User: The target is a DUF2188 domain-containing protein from Bhargavaea, possibly just one domain of it: MGKNIHVIPVDDRWGVKAEGESEPSQVVDTQEEAFEIGRELAKQERSELLIHGEDGQIRERNTYGKDPFPPRG

The starting design is an antibody Fv: VH: QVQLQQSGAEVKKPGSSVKVSCKASGGTFSKAAISWVRQAPGQGLEWMGGIILIYGTINYAQKFQGRVTITADESTSTAYMELSSLRSEDTAVYYCAQGSSGGSPTGYWGKGTLVTVSS VL: SYVLTQPPSASGTPGQRVAISCSGSNSKFSKMDVHWYQQLPGAAPKLLIYSDDMRPSGVPDRFSGSNSGTSASLAISRLQSEDEADYYCAADDLIKSITVFGGGTKVTVL

Structure prediction before any mutation:
């Protein structure tokens, strides 16, 4: 699995940032645009997409990895 | 595996409220997302709302906004859905369903709770 | 409110391929993740496909999903009698954190 992808607020705009990086790889005008980019990256990475609100707090998380609700054992 | 135990069937009068419980065992409840989905007799599935416990995110379908309340008690690993101002059209099987996190798809489903609203 | 449209029914004979479409009421559909559920008579729904085309552990590979951006599809290859069930698409709007179900498709195995 690759790195998780964050959709974060950047001033009055929105960024797409791989977890562990210090800077967004892209900054776009709207959350919807950043979400579309981030969603495709998370699918390619087979990882999770984490969506932040305007306050910077995570409010939504979605997995594109194997078994999004893994069995126990 | 996650198992979801729902409360038993209920018969209610129009105008009253019902509160259905959904107790989770297995997995980590504090990271769960719980959705409530109902199905009237002979009808399709209808999403009512959900809660993402780790983030405190709660959202409702617009149709139920103002009548539905979703809560959770982490100490008992139990989610609740309360529907008020019941009417005959609310007769349905009410399911809780759990994903691993967030808005993830709901892979674990309770067996359903029949709520009958009789006049 | 947002509407997902499915055909009310589909049918096939054992061994055939059956496909079920799911489309949204507007272009927002292209920004949603689509999931598919099977509901056998008298049972709770069961997740078959998540995030357009992913198959959970334990779901046979004869179930597959796709999404063109304007329409999603569930395909059942090598149709078997136990596949006779209702099938629902669901779409997640992850920005609003809401889900919508389609009206369901009854699959009959002839």

How does it sit?

Model: The heavy chain (HC) meets the target's strand around Glu60 and Arg61, and the loop at Pro68 and Phe69. The light chain (LC) covers the helix carrying Phe35, Glu36 and Arg39, and also reaches that strand and loop. All structures and outcomes here are computed predictions, untested by experiment.

Numbering is sequential along each chain, and residues without HC or LC are the target's. Each design modifies the incumbent, the best so far.

User: What happens with HC Ile52Thr and LC Ser97Asn?

Model: The design scores below the incumbent. HC Ile52 in CDR-H2 stops packing on Glu60, and LC Ser97 in CDR-L3 gives up its hydrogen bond to that same glutamate. The pose shifts, and either substitution could be responsible.

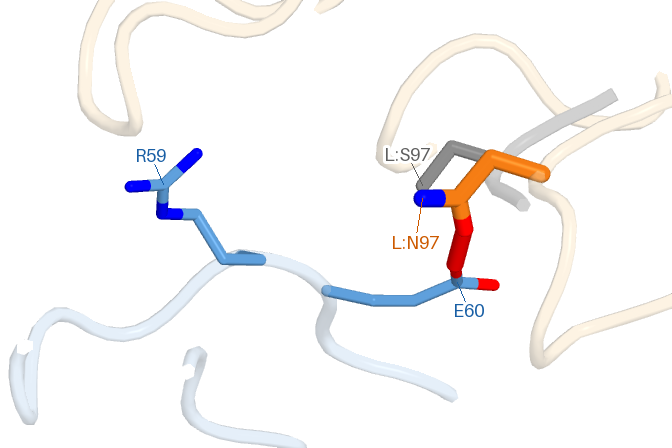
LC Ser97Asn beside target Arg59 and Glu60, with the old side chain gray, the new orange and the target blue. The close-ups each come from a single predicted structure, whose polar contacts are dashed; the text goes by what most predictions agree on, which may be fewer bonds.

User: And HC Tyr55Lys with LC Ser57Gly?

Model: Computed binding drops sharply, and the model cannot place the binder with confidence. HC Tyr55 in CDR-H2 normally lies against Ile58, Arg59 and Arg61, where lysine might be repelled. Glycine also removes the CDR-L2 hydroxyl that bonds to Asp67.

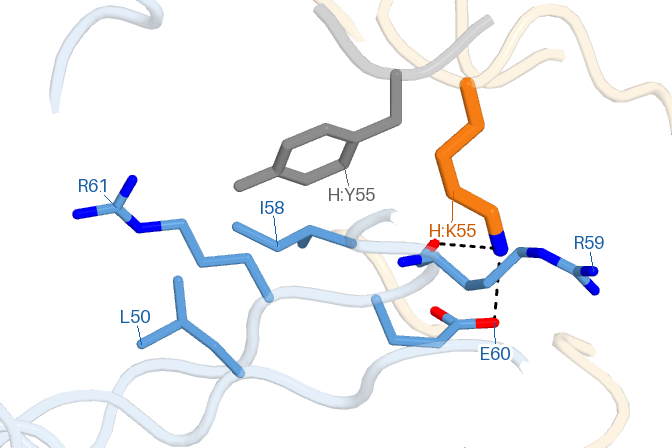
HC Tyr55Lys with target Ile58, Arg59 and Arg61.

User: What about HC Ser101Tyr and LC Pro56Tyr?

Model: This scores far below the incumbent. HC Tyr101 in CDR-H3 adds Phe69 to its Arg61 contact, while LC position 56 trades Phe69 for Pro68. The binder moves and loses CDR-H2 contacts with Arg59 and Arg61, perhaps to accommodate the added bulk.

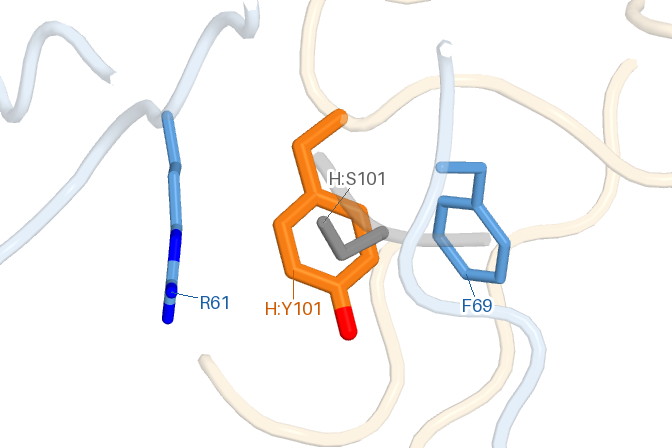
HC Ser101Tyr with target Arg61 and Phe69, the old binder overlaid on the new pose.

User: How do HC Ala32Tyr and HC Ser100Tyr fare?

Model: Computed binding goes up, making this the incumbent. HC position 32 in CDR-H1, previously without a steady contact, reaches Pro70 and Pro71. HC Ser100 met only Pro68 and Phe69, whereas tyrosine hydrogen-bonds to Glu48 and Arg61 and rests against Thr63 and Pro68. Both rings plausibly fill unused space.

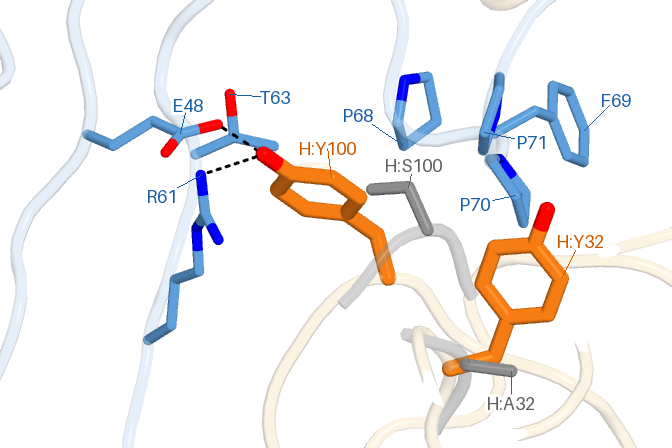
HC Ser100Tyr and HC Ala32Tyr with target Glu48, Arg61, Pro70 and Pro71.

User: What of HC Tyr32Ser with HC Tyr55Leu?

Model: It scores below the incumbent. Serine loses the two prolines, and leucine keeps Ile58 and Glu60 but not Arg61. A flat ring may suit that arginine better, though the two effects cannot be separated.

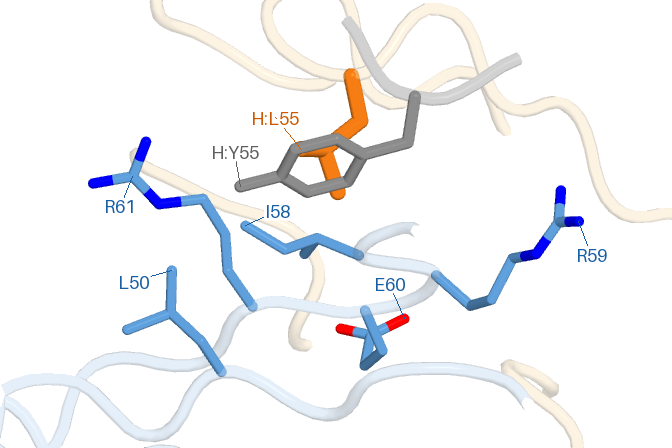
HC Tyr55Leu with target Ile58, Glu60 and Arg61.

User: And HC Tyr108Phe with LC Leu94Asp?

Model: Computed binding falls steeply. HC position 108 in CDR-H3 still touches Phe69. LC Leu94 in CDR-L3 fits against Phe35, Glu60 and Asn62; aspartate bonds to Asn62 but puts negative charge beside Glu60, the likelier cause.

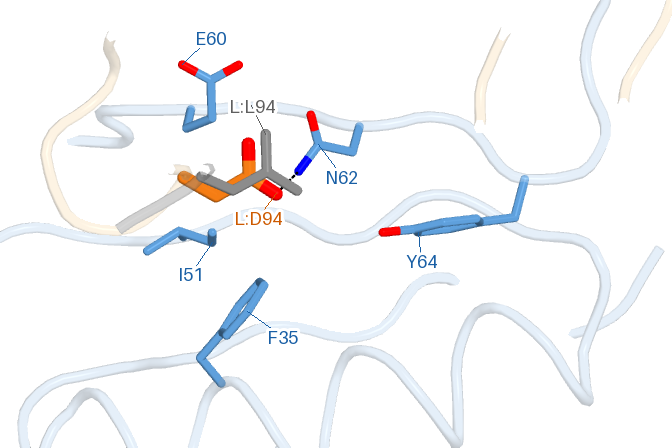
LC Leu94Asp with target Phe35, Glu60 and Asn62.

User: What do LC Ser30Gly and LC Met32Gly do?

Model: They score well below the incumbent. Both CDR-L1 positions lose their backbone hydrogen bonds to Arg39. Glycine retains those backbone atoms, so the inference is that a more flexible loop no longer holds them in place.

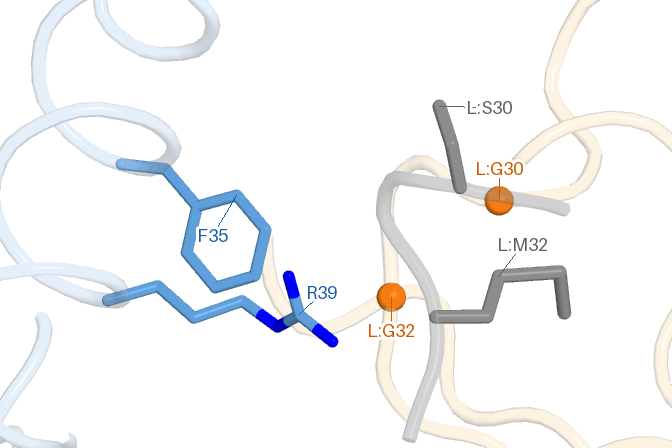
LC Met32Gly and LC Ser30Gly with target Phe35 and Arg39.

User: And LC Ser30Arg with LC Lys31Phe?

Model: This scores above the incumbent and replaces it. LC Arg30 keeps the backbone bond to Arg39 and takes over the Glu36 salt bridge from LC Lys31. LC Phe31 lies across Glu32, Phe35 and Glu36, so the pair appears to cover more helix while preserving the charge pairing.

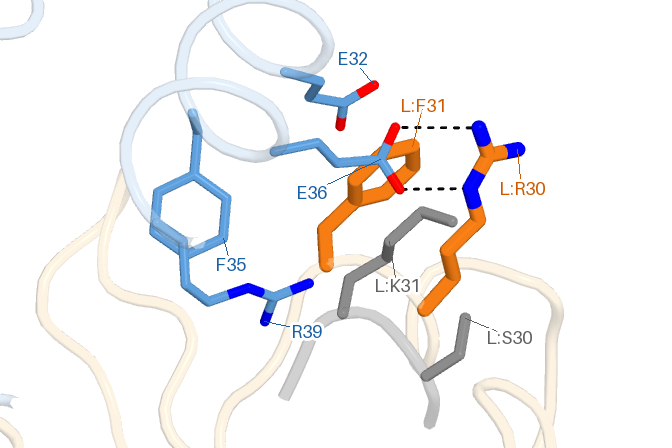
LC Lys31Phe and LC Ser30Arg with target Glu32, Phe35, Glu36 and Arg39.

User: How about HC Tyr32Val and LC Ser57Thr?

Model: Computed binding is about level, so the incumbent stays. HC Tyr32 has no steady contact in this incumbent, nor does valine. Threonine keeps a hydrogen bond to Asp67, though the backbone bond and a Pro71 contact go.

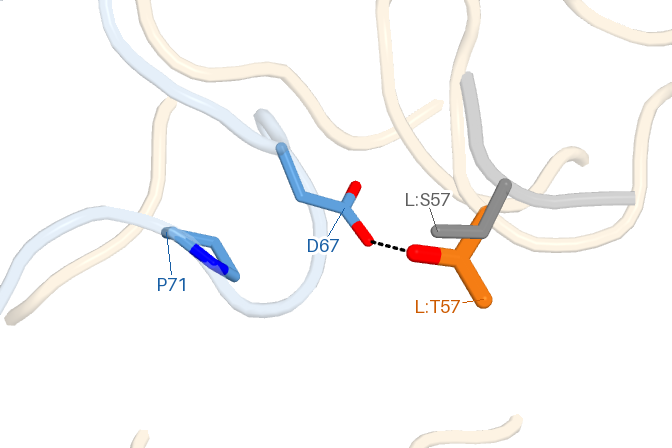
LC Ser57Thr with target Asp67 and Pro71.

User: What about LC Arg30Val with LC Phe31Thr?

Model: Computed binding goes down. Valine preserves the backbone bond to Arg39 but cannot form the salt bridge, and threonine reaches only Glu36. That backbone bond alone apparently cannot make up for the lost charge and ring.

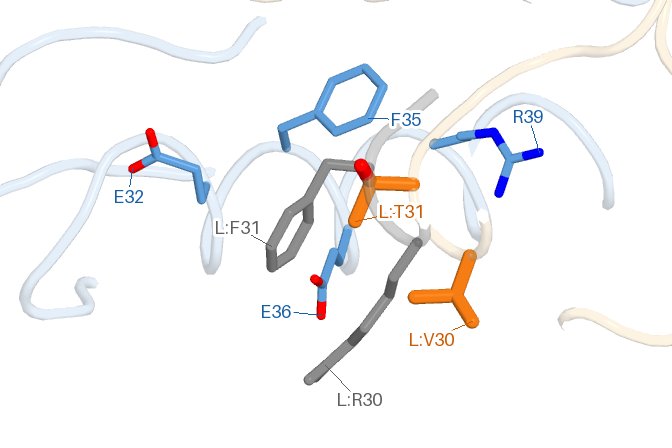
LC Phe31Thr and LC Arg30Val with target Glu32, Phe35, Glu36 and Arg39.

User: And HC Ser101Glu with LC Tyr50Leu?

Model: The design scores about even and is not kept. Where serine only grazed the strand, glutamate forms salt bridges with Arg61 and Lys66 but sits near Glu48. Leucine at this LC framework position keeps Pro68 and loses hydrogen bonds to the Gly65 and Asp67 backbone. Gains and losses may cancel.

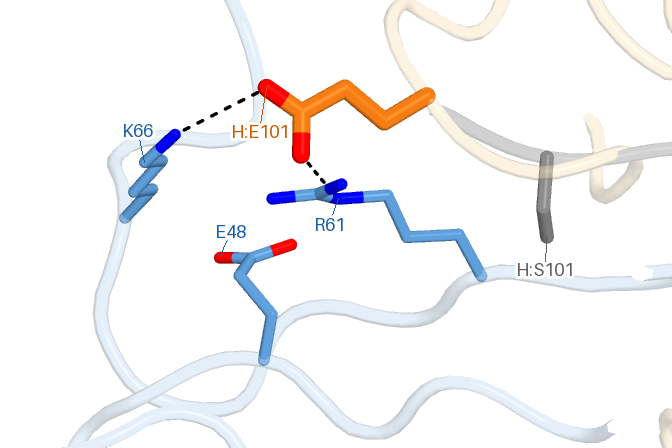
HC Ser101Glu with target Glu48, Arg61 and Lys66, the old binder overlaid on the new pose.

User: What happens with HC Tyr100Ser and LC Phe31Ala?

Model: They score below the incumbent. Serine gives up the Glu48 bond and broad packing from Arg61 to Phe69, while alanine only brushes the helix. Both seem too small for these surfaces.

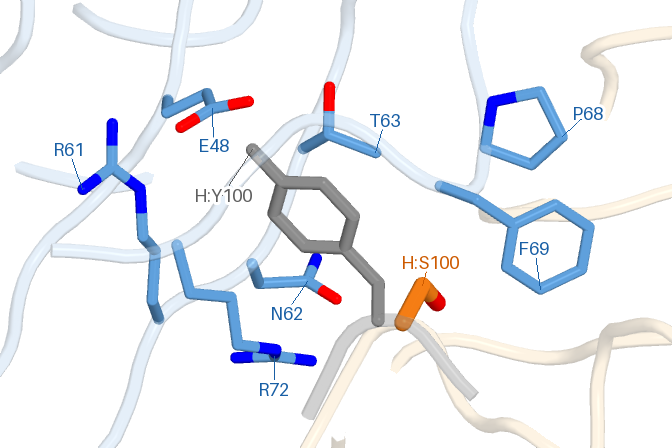
HC Tyr100Ser with target Glu48, Arg61, Thr63, Pro68 and Phe69.

User: And HC Ile52Ser with HC Ser104Thr?

Model: Computed binding hardly moves, and the incumbent stands. HC position 52 loses its Glu60 packing, which therefore looks dispensable. HC position 104 in CDR-H3 has no steady contact either way.

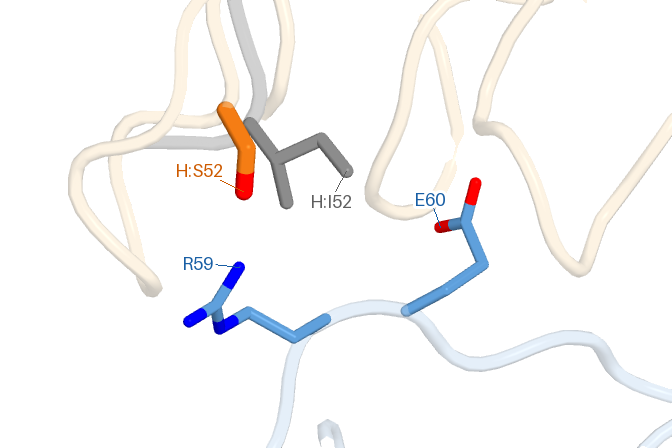
HC Ile52Ser with target Arg59 and Glu60.

User: How do HC Tyr55Phe and HC Tyr100Trp compare?

Model: They roughly tie with the incumbent, which stays. Phenylalanine still covers Ile58, Glu60 and Arg61. Tryptophan loses the Glu48 bond but lies against Arg61, Thr63, Lys66 and Pro68. The rings seem to matter more than their hydroxyls.

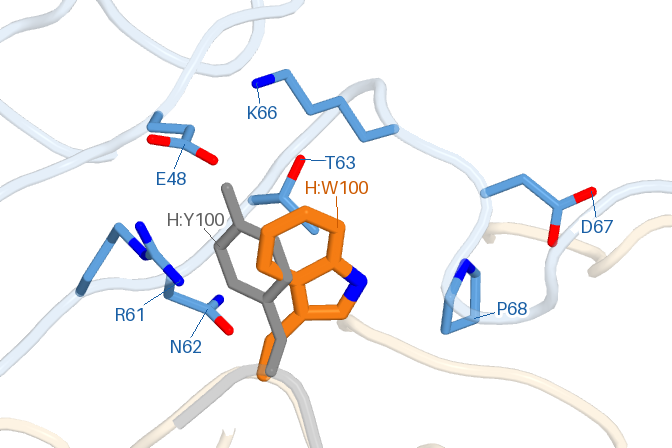
HC Tyr100Trp with target Glu48, Arg61, Thr63, Lys66 and Pro68.

User: What about HC Ile52Thr with HC Gly107Ala?

Model: Computed binding is essentially unchanged, so neither is carried forward. Threonine loosens the Glu60 contact, while alanine in CDR-H3 settles against Phe69, which glycine only skimmed. This hints that LC Ser97Asn was the costlier substitution in the first design.

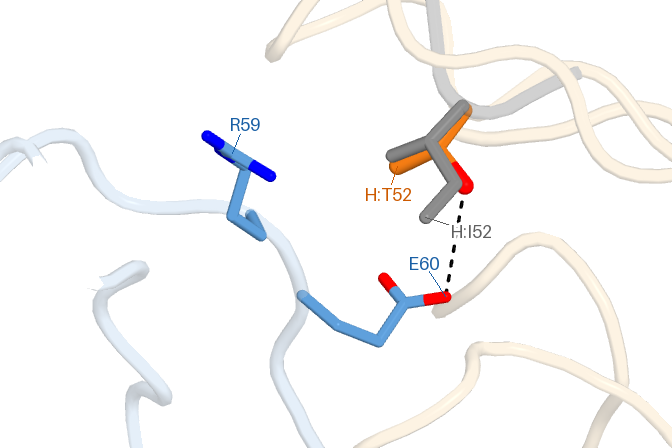
HC Ile52Thr with target Arg59 and Glu60.

User: And HC Ser101Gly with LC Ser97Arg?

Model: The design scores below the incumbent. HC position 101 stays in marginal contact. Arginine lies along Arg59 and Glu60 but neither keeps serine's hydrogen bond nor forms a salt bridge. As with asparagine, losing that bond may be the cost.

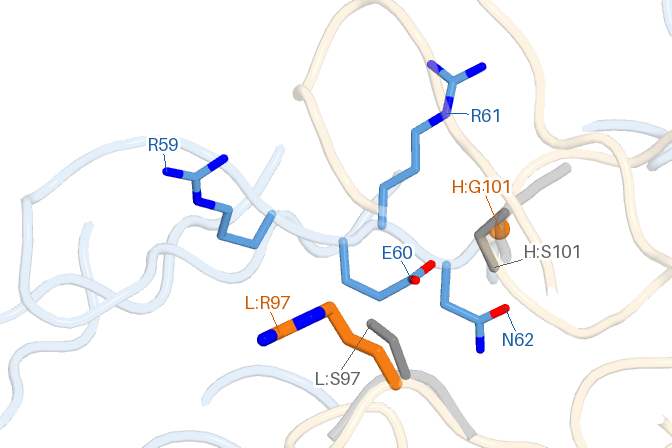
HC Ser101Gly and LC Ser97Arg with target Arg59, Glu60, Arg61 and Asn62.

User: What do HC Gly102Ala and LC Met54Leu give?

Model: Computed binding rises, and this becomes the incumbent. Both old residues were only lightly in contact. HC Ala102 makes a backbone hydrogen bond to Glu60, perhaps by stiffening CDR-H3, and LC Leu54 in CDR-L2 packs against Tyr64. HC Tyr32 also returns to the prolines. Neither substitution can be credited alone.

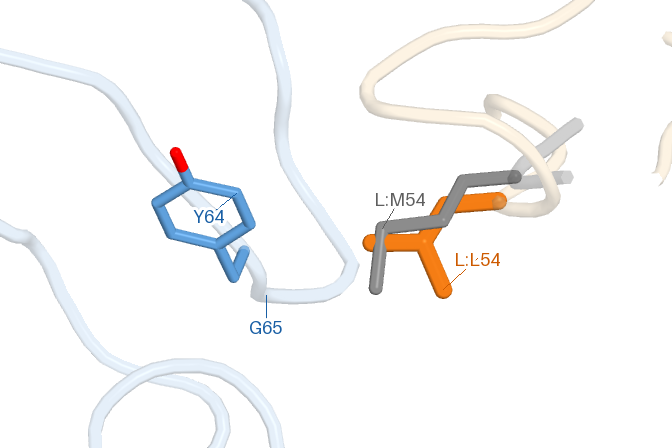
LC Met54Leu with target Tyr64 and Gly65.

User: Which design is best overall?

Model: That last one, which scores far above the start and has a confidently predicted interface. It carries HC Ala32Tyr, HC Ser100Tyr, HC Gly102Ala, LC Ser30Arg, LC Lys31Phe and LC Met54Leu.

Its sequence is: VH: QVQLQQSGAEVKKPGSSVKVSCKASGGTFSKYAISWVRQAPGQGLEWMGGIILIYGTINYAQKFQGRVTITADESTSTAYMELSSLRSEDTAVYYCAQGYSAGSPTGYWGKGTLVTVSS VL: SYVLTQPPSASGTPGQRVAISCSGSNSKFRFMDVHWYQQLPGAAPKLLIYSDDLRPSGVPDRFSGSNSGTSASLAISRLQSEDEADYYCAADDLIKSITVFGGGTKVTVL

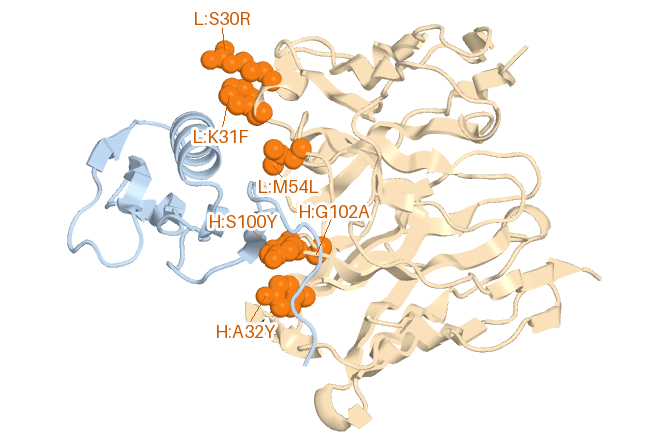
The final complex, with the target pale blue, the binder pale orange and side chains that differ from the start as orange spheres.

User: So what does this target want from a binder?

Model: The predictions, all from paired substitutions, favor aromatic rings at HC 55 and HC 100 around Arg61. On the helix, they favor a positive charge at LC 30 for Glu36, a ring at LC 31 for Phe35, and a CDR-L1 backbone held against Arg39. Near Glu60 they favor hydrophobic LC Leu94, the small hydroxyl of LC Ser97 and a backbone bond from HC Ala102, with LC Leu54 covering Tyr64 nearby. HC 52 and HC 104 look tolerant.

They disfavor negative charge at LC 94, paired glycines in CDR-L1, lysine or leucine at HC 55, tyrosines at HC 101 and LC 56 together, and shrinking the rings at HC 100 and LC 31.